# Tuning an antibody against a bacterial endonuclease

The target is a bacterial endonuclease, an enzyme that cuts within nucleic acid strands. The sequence used here may represent just one domain.

Target: MYFAYVLKNKNSGKYYHGHTDNLARRLFEHNEEKRHYAGVRGPWEIVYYEEFSTRSEAMEREKFFKGGSGREFLKNILNK

The binder is an antibody Fv, made of the variable domains of a heavy chain (HC) and a light chain (LC).

Starting design: VH: EVQLVQSGAEVKKPGESLKISCKGSGYNLDTLNFGWVRQMPGKGLEWMGVIAPLISQIRYSPSFQGQVTISADKSISTAYLQWSSLKASDTAMYYCARQRVMAGGIPANWYLDVWGKGTTVTVSS VL: QSVLTQPPSASGTPGQRVTISCSGSSSNIGRFAVYWYQQLPGTAPKLFIYRNNKRASGVPDRFSGSKSGTSASLAISGLRSEDEADYYCAASEDELGHIVFGTGTKVTVL

Backbone model:
Amino acid sequence: MYFAYVLKNKNSGKYYHGHTDNLARRLFEHNEEKRHYAGVRGPWEIVYYEEFSTRSEAMEREKFFKGGSGREFLKNILNK
Amino acid sequence: EVQLVQSGAEVKKPGESLKISCKGSGYNLDTLNFGWVRQMPGKGLEWMGVIAPLISQIRYSPSFQGQVTISADKSISTAYLQWSSLKASDTAMYYCARQRVMAGGIPANWYLDVWGKGTTVTVSS
Amino acid sequence: QSVLTQPPSASGTPGQRVTISCSGSSSNIGRFAVYWYQQLPGTAPKLFIYRNNKRASGVPDRFSGSKSGTSASLAISGLRSEDEADYYCAASEDELGHIVFGTGTKVTVL
């Protein structure tokens, strides 16, 4: 089982898009490291995710989230 | 293998409050989302709403918005369905189910795959 | 608010083929995958068909699903007495998590 996910930085409000095989571990990693994700330090929260049978499907969905149609989709589901 | 264990049957009077529960057990509980479904006596299934505890999101069917409260305690993998003032028309079977989303190759779509056994709620004078 | 329309009942003798229709709209079945649930008397629903035509684990191959336009169908070939149950179709109503169920079909084995 694989996931495509969206994080929001609690301080800056910036978004990060990723994929993983373990969502809880990945959230922990994003918040444990002192290094920036997308140039921004934590804390991060997961605000959306979807499940997939294959890694390639999850990767393709992450790519979709980063595009114009994906941005419009996320705007609707995240209720900004 | 996820299992959902629901709280026992309830017999109540109109105007009383009630909170029923659904506890997940098994594997990968951190991403467990709980759907709630009503089935009135002799009637069909009605989706009431969903809670995704990991991302602190709740969505209600328009028919149930403001009529019930869905909540969860992530630390014990438990979701709740709650009424502040029961009506006789709330008499029904209430199921919880694992609600999942699948998007590969089609628009994201939602479904229920693992079901609890249900909680019977009877509200009568 | 939305509901998928199913016939209230269907019946057959053992060995016959029974087909259950499910009619929706462009906002649900026309856009999203269809799922089917079996509810045996006195029990919780169980997922039988997912993503239009795929059988859930342990579901006999005599159950099959299909979708065309804004409608879907569940077929039971070689009807058996244990198939006597209520059957519900379901689909997403939006991408936000709303699920809509069909009105349900009681299958009787004569």

Numbering runs sequentially along each chain, with no antibody scheme applied. Binder residues carry an HC or LC label, and unlabeled residues belong to the target.

The site centers on a strand running from I46 to F52, where hydrophobic side chains sit beside the acidic E50 and E51. The starting antibody meets it with its heavy-chain loops, while the light chain's CDR-L3 loop reaches F73 and I77 on a helix. Each candidate mutates the best design so far and is compared with it. All structures and binding effects are computed estimates, untested by experiment.

## 1. HC R100I and LC E95S/L96V

HC R100 forms a salt bridge with E51, while LC E95 and LC L96 rest against F73 and I77, respectively. Replacing all three is predicted to weaken binding, so the starting design stays.

The variant cannot be placed reliably on the target. Isoleucine cannot form the salt bridge and both light-chain side chains shrink, so either kind of loss could matter.

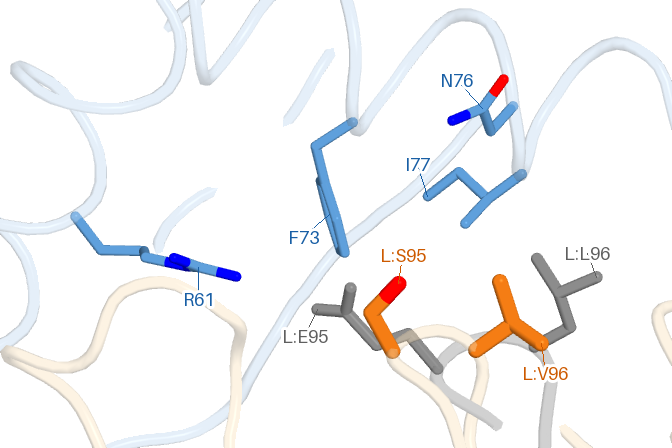
LC E95S/L96V near the target's F73, N76 and I77, with old side chains in gray, new ones in orange and target residues in blue. Here and below, any dashes link polar atoms that lie close in one sampled model; the discussion ignores those that don't recur across predictions.

## 2. HC I55R/M102R and LC L96Y

HC I55 lies against I46, V47 and Y49, HC M102 grazes E51 through S53, and LC L96 touches I77. The candidate is a better predicted binder, and all three mutations carry forward.

HC R55 hydrogen bonds to the backbone of V47, and HC R102 contacts M1 and E51 while bonding to S53. LC Y96 spreads across F73, N76 and I77, with a hydrogen bond to N76. Each new side chain combines packing with polar bonding, which may outweigh some lost CDR-H1 contacts, though none can be credited individually.

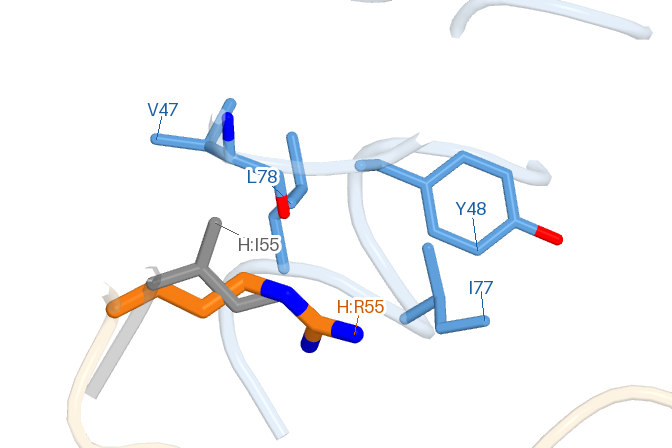
HC I55R near V47, Y48, I77 and L78, with the old binder overlaid on the new pose.

## 3. HC R59A and LC A56P/E95Q

HC R59 bonds to the backbone of N76, LC A56 has no consistent partner, and LC E95 touches F73. Together, the mutations are expected to reduce affinity sharply and are dropped.

No dependable pose emerges. Alanine's inability to keep the backbone bond is one plausible cause among the three changes.

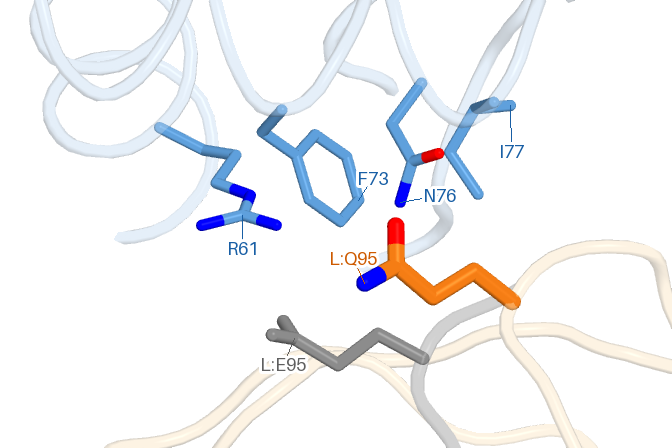
LC E95Q with R61, F73, N76 and I77.

## 4. HC N28L/L29S

In CDR-H1, HC N28 only brushes A24, and HC L29 makes no lasting target contact. This pair is predicted to strengthen binding, giving a new best design so far.

HC L28 settles against F3, while HC S29 stays out of contact. Nearby, HC L54 gains V47 and HC R55 gains Y48, although HC Q57 lets go of L78. Leucine suits an aromatic neighbor, but the serine could also help by reshaping the loop.

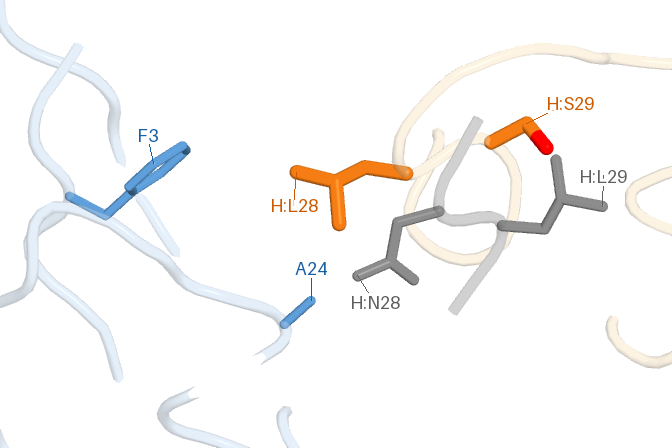
HC N28L/L29S beside F3 and A24.

## 5. HC G104I

HC G104, in CDR-H3, makes glancing contact with F52 and E57. Isoleucine here yields a poorer predicted binder, so glycine stays.

The added side chain finds no stable partner. It may cost the loop flexibility while offering nothing in return.

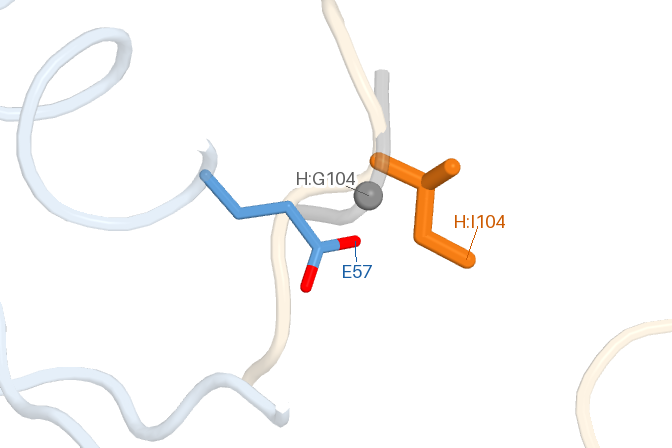
HC G104I near E57.

## 6. HC A108L

The small HC A108 sits against F73. Enlarging it to leucine is predicted to weaken binding greatly, and the mutation is discarded.

Leucine reaches both E50 and F73, but LC E95 loses F73 and HC R59 loses its bond to N76. The extra bulk probably nudges neighboring loops away from the helix.

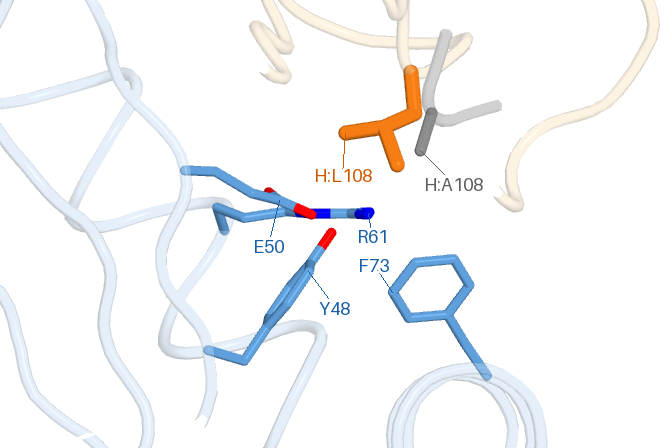
HC A108L among Y48, E50, R61 and F73.

## 7. HC S56V/V101L and LC Y96R

HC S56 skims K80, HC V101 lies against Y48 and E50, and LC Y96 covers F73, N76 and I77. Predicted affinity falls steeply with this combination, and none of it is kept.

The model cannot settle on a binding arrangement. Losing the tyrosine ring or crowding the strand with leucine could each be responsible.

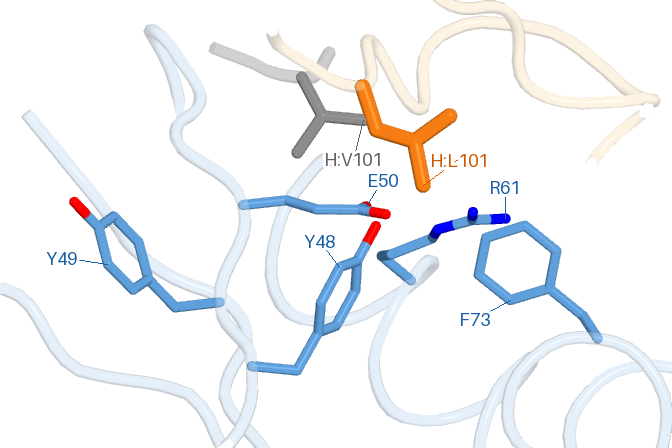
HC V101L with Y48, Y49, E50, R61 and F73.

## 8. HC R102Y/G104I

HC R102 now leans on F52, and HC G104 lightly touches F52 and E57. The double mutant is a much poorer predicted binder and is set aside.

HC I104 contacts F52 and E57 this time, but HC Y102 holds no lasting contact. The drop exceeds that of HC G104I alone, suggesting that arginine suits this acidic neighborhood better than tyrosine.

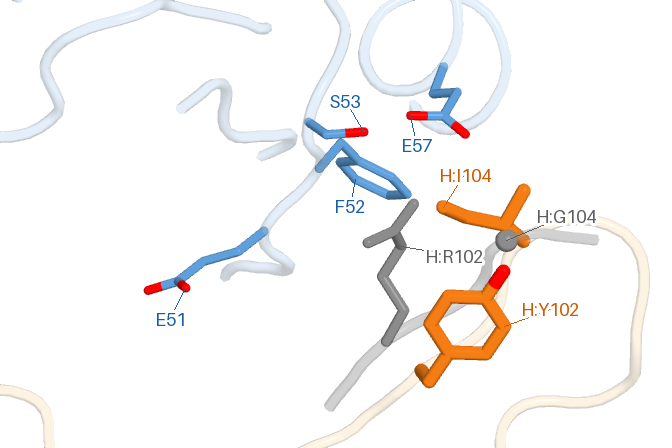
HC R102Y/G104I near E51, F52, S53 and E57.

## 9. HC R59S

HC R59 donates a hydrogen bond to the backbone of N76. Serine is expected to reduce affinity, so arginine remains.

HC S59 falls out of contact, and HC Q57 loses its backbone bonds to I77 and N79 while picking up contact with K80. Arginine's reach seems to support a wider network at the helix end, consistent with candidate 3.

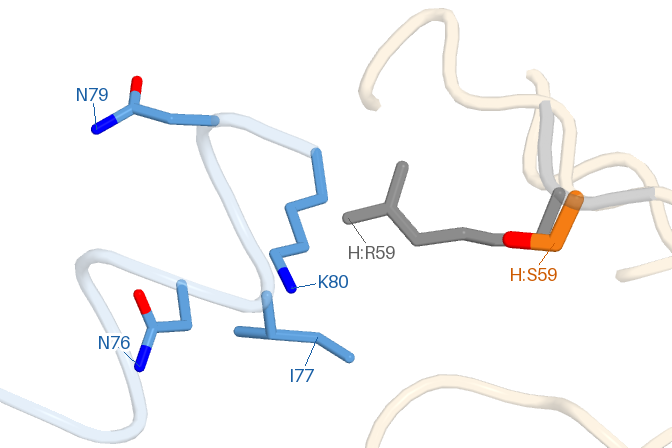
HC R59S near N76, I77, N79 and K80.

## 10. HC V101K and LC Y96R

HC V101 contacts Y48 and E50, while LC Y96 lies along the helix and bonds to N76. Making both positive is predicted to weaken binding substantially, and neither mutation survives.

The resulting pose is too uncertain to interpret. LC Y96R is shared with candidate 7, but both candidates also replace HC V101, so the cause remains unresolved.

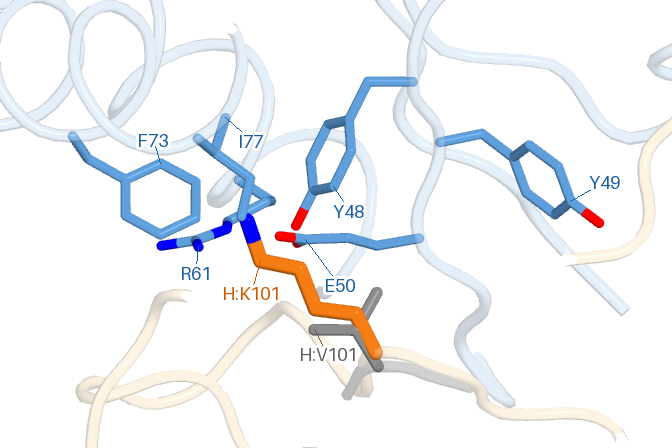
HC V101K near Y48, E50, R61 and F73, with the variant overlaid on the earlier design's pose.

## 11. HC R55W

HC R55 now bonds to the backbones of V47 and I77 and nestles against Y48, I77 and L78. Tryptophan makes a far poorer predicted binder and is not retained.

No trustworthy complex results. A rigid ring probably cannot reproduce the way arginine bridges strand and helix.

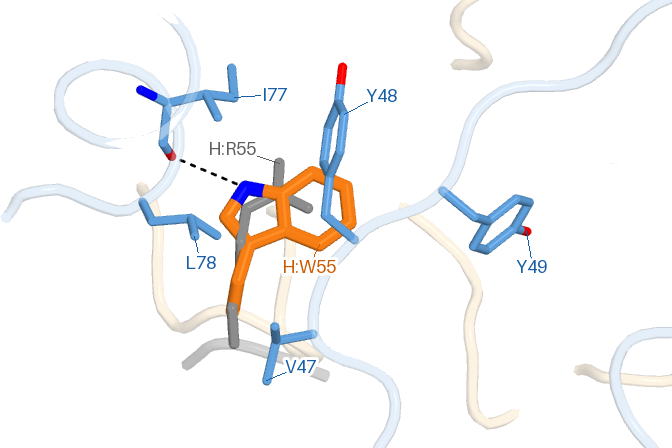
HC R55W among V47, Y48, Y49, I77 and L78.

## 12. HC L112M and LC D94N/E95Q

Neither HC L112 nor LC D94 consistently touches the target, while LC E95 meets F73. These mutations are expected to enhance affinity, and all three join the best design so far.

LC Q95 keeps F73, and the other two remain out of contact, so the contacts do not explain the gain. Removing two negative charges may help. LC E95Q is evidently tolerated here, which shifts suspicion in candidate 3 toward its companions.

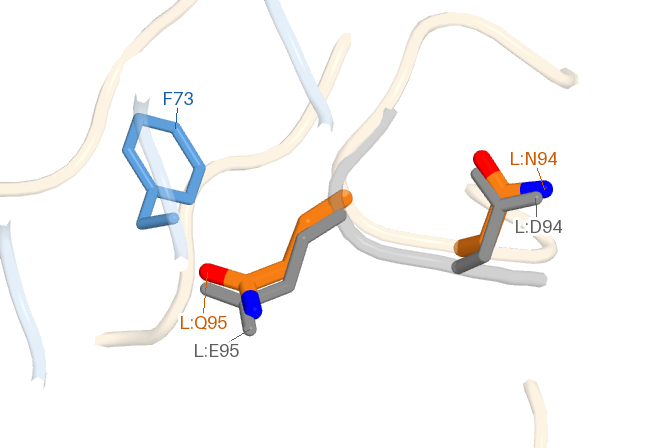
LC D94N/E95Q beside F73.

## 13. HC L54F/R100D/A108S

HC L54 rests on I46 and V47, HC R100 pairs with E51, and HC A108 touches F73. A large loss of affinity is predicted, and the set is dropped.

The antibody has no reliable placement. Aspartate would face the like-charged E51, a plausible penalty, although the other mutations also disturb hydrophobic contacts.

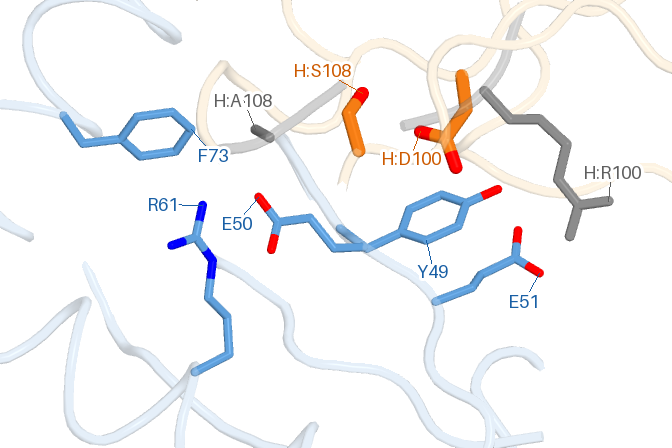
HC R100D/A108S near E50, E51, R61 and F73, with the variant overlaid on the earlier design's pose.

## 14. HC D30Y/R55E/R100K

HC D30 grazes L27, HC R55 links the backbones of V47 and I77, and HC R100 pairs with E51. This candidate is predicted to bind far more weakly and goes no further.

Its pose is unresolved. Lysine preserves a positive charge, but glutamate cannot donate arginine's hydrogen bonds, making HC R55E a likely contributor.

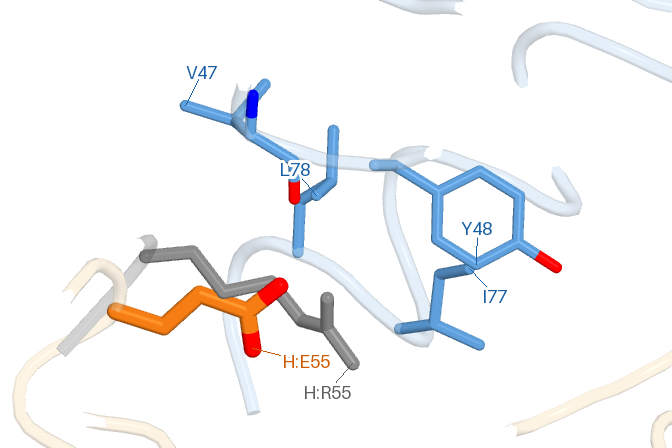
HC R55E with V47, Y48, I77 and L78.

## 15. HC R55L

Besides its backbone bonds, HC R55 makes contact with Y48 and L78. Leucine is expected to reduce affinity drastically, so arginine stays.

Again there is no convincing pose. The starting design managed with isoleucine here, but the interface has since shifted and now appears to depend on arginine's reach and hydrogen bonds.

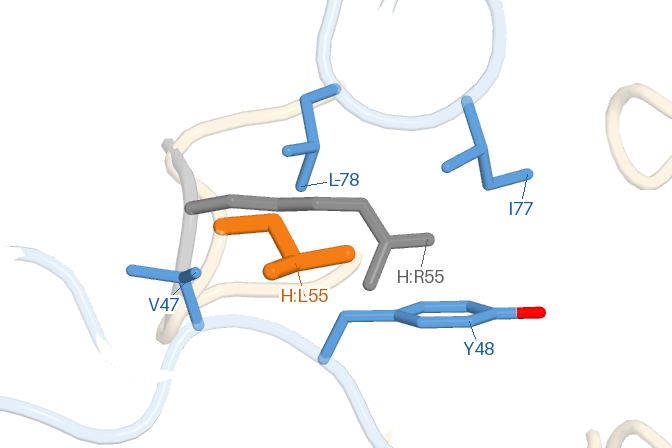
HC R55L near V47, Y48, I77 and L78, with the variant overlaid on the earlier design's pose.

## 16. HC P107D

HC P107 sits in CDR-H3 without a regular target partner. Aspartate is predicted to strengthen binding and is carried forward.

HC D107 also stays out of contact, but its neighbors engage. The backbone of HC A103 bonds to E50, and HC I106 forms a backbone bond to R61 while resting against F64. HC L28 gives up contacts with L23 and A24. Removing proline's constraint may let CDR-H3 fit more closely.

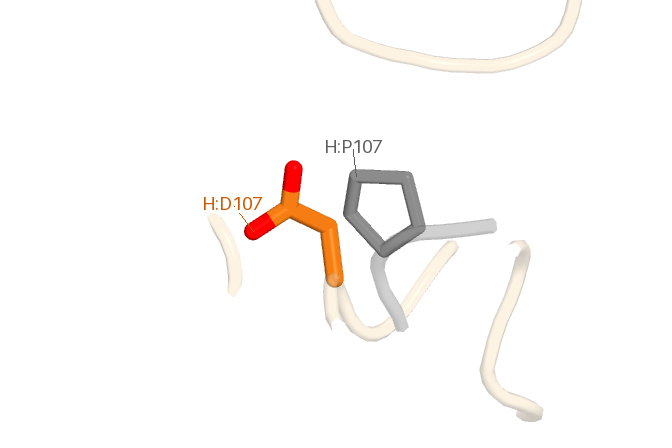
HC P107D, with no target residue close enough to be drawn.

## 17. HC R59W/V101H/R102Y

HC R59 now bonds to the backbones of N79 and K80, HC V101 touches Y48, and HC R102 lies against F52 while forming a salt bridge with E57. Three aromatic replacements give a much poorer predicted binder and are discarded.

No clear binding mode remains. Losing both arginines fits the results of candidates 8 and 9, though histidine may contribute too.

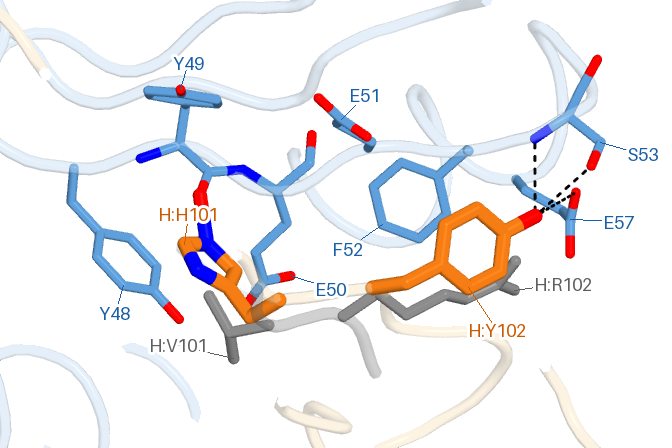
HC V101H/R102Y near Y48, E50, F52 and E57.

## What this target wants from a binder

The best design overall is candidate 16, which carries HC N28L/L29S/I55R/M102R/P107D/L112M and LC D94N/E95Q/L96Y. It is a far better predicted binder than the starting design, with a confidently modeled interface.

Final design: VH: EVQLVQSGAEVKKPGESLKISCKGSGYLSDTLNFGWVRQMPGKGLEWMGVIAPLRSQIRYSPSFQGQVTISADKSISTAYLQWSSLKASDTAMYYCARQRVRAGGIDANWYMDVWGKGTTVTVSS VL: QSVLTQPPSASGTPGQRVTISCSGSSSNIGRFAVYWYQQLPGTAPKLFIYRNNKRASGVPDRFSGSKSGTSASLAISGLRSEDEADYYCAASENQYGHIVFGTGTKVTVL

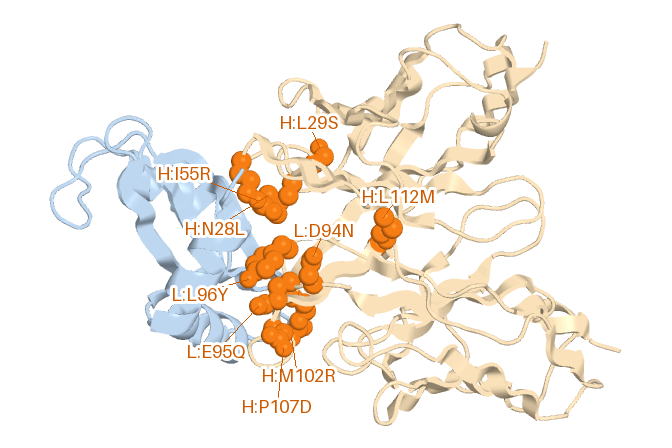
The final complex, with the target in pale blue, the binder in pale orange and side chains that differ from the start as orange spheres.

The predictions favor long hydrogen-bond donors facing the target's exposed backbone. HC R55 bridges V47 and I77, while HC Q57 and HC R59 hold the stretch from I77 to K80. They also favor positive charges opposite the acidic residues, with HC R100 at E51 and HC R102 at E57, although neither position was mutated alone.

Around these polar anchors, the favored design uses modest hydrophobic side chains: HC L28 at F3, HC L54 at I46 and V47, HC V101 at Y48, and HC I106 at F64. On the helix, LC Y96 supplies a ring and a hydrogen bond, alongside LC Q95 and HC W110.

The clearest things to avoid, according to the predictions, are hydrophobic replacements for HC R55, shortening HC R59, and adding bulk at HC G104 or HC A108. CDR-H3 appears to fit best with those two positions kept small and with aspartate replacing proline at HC position 107.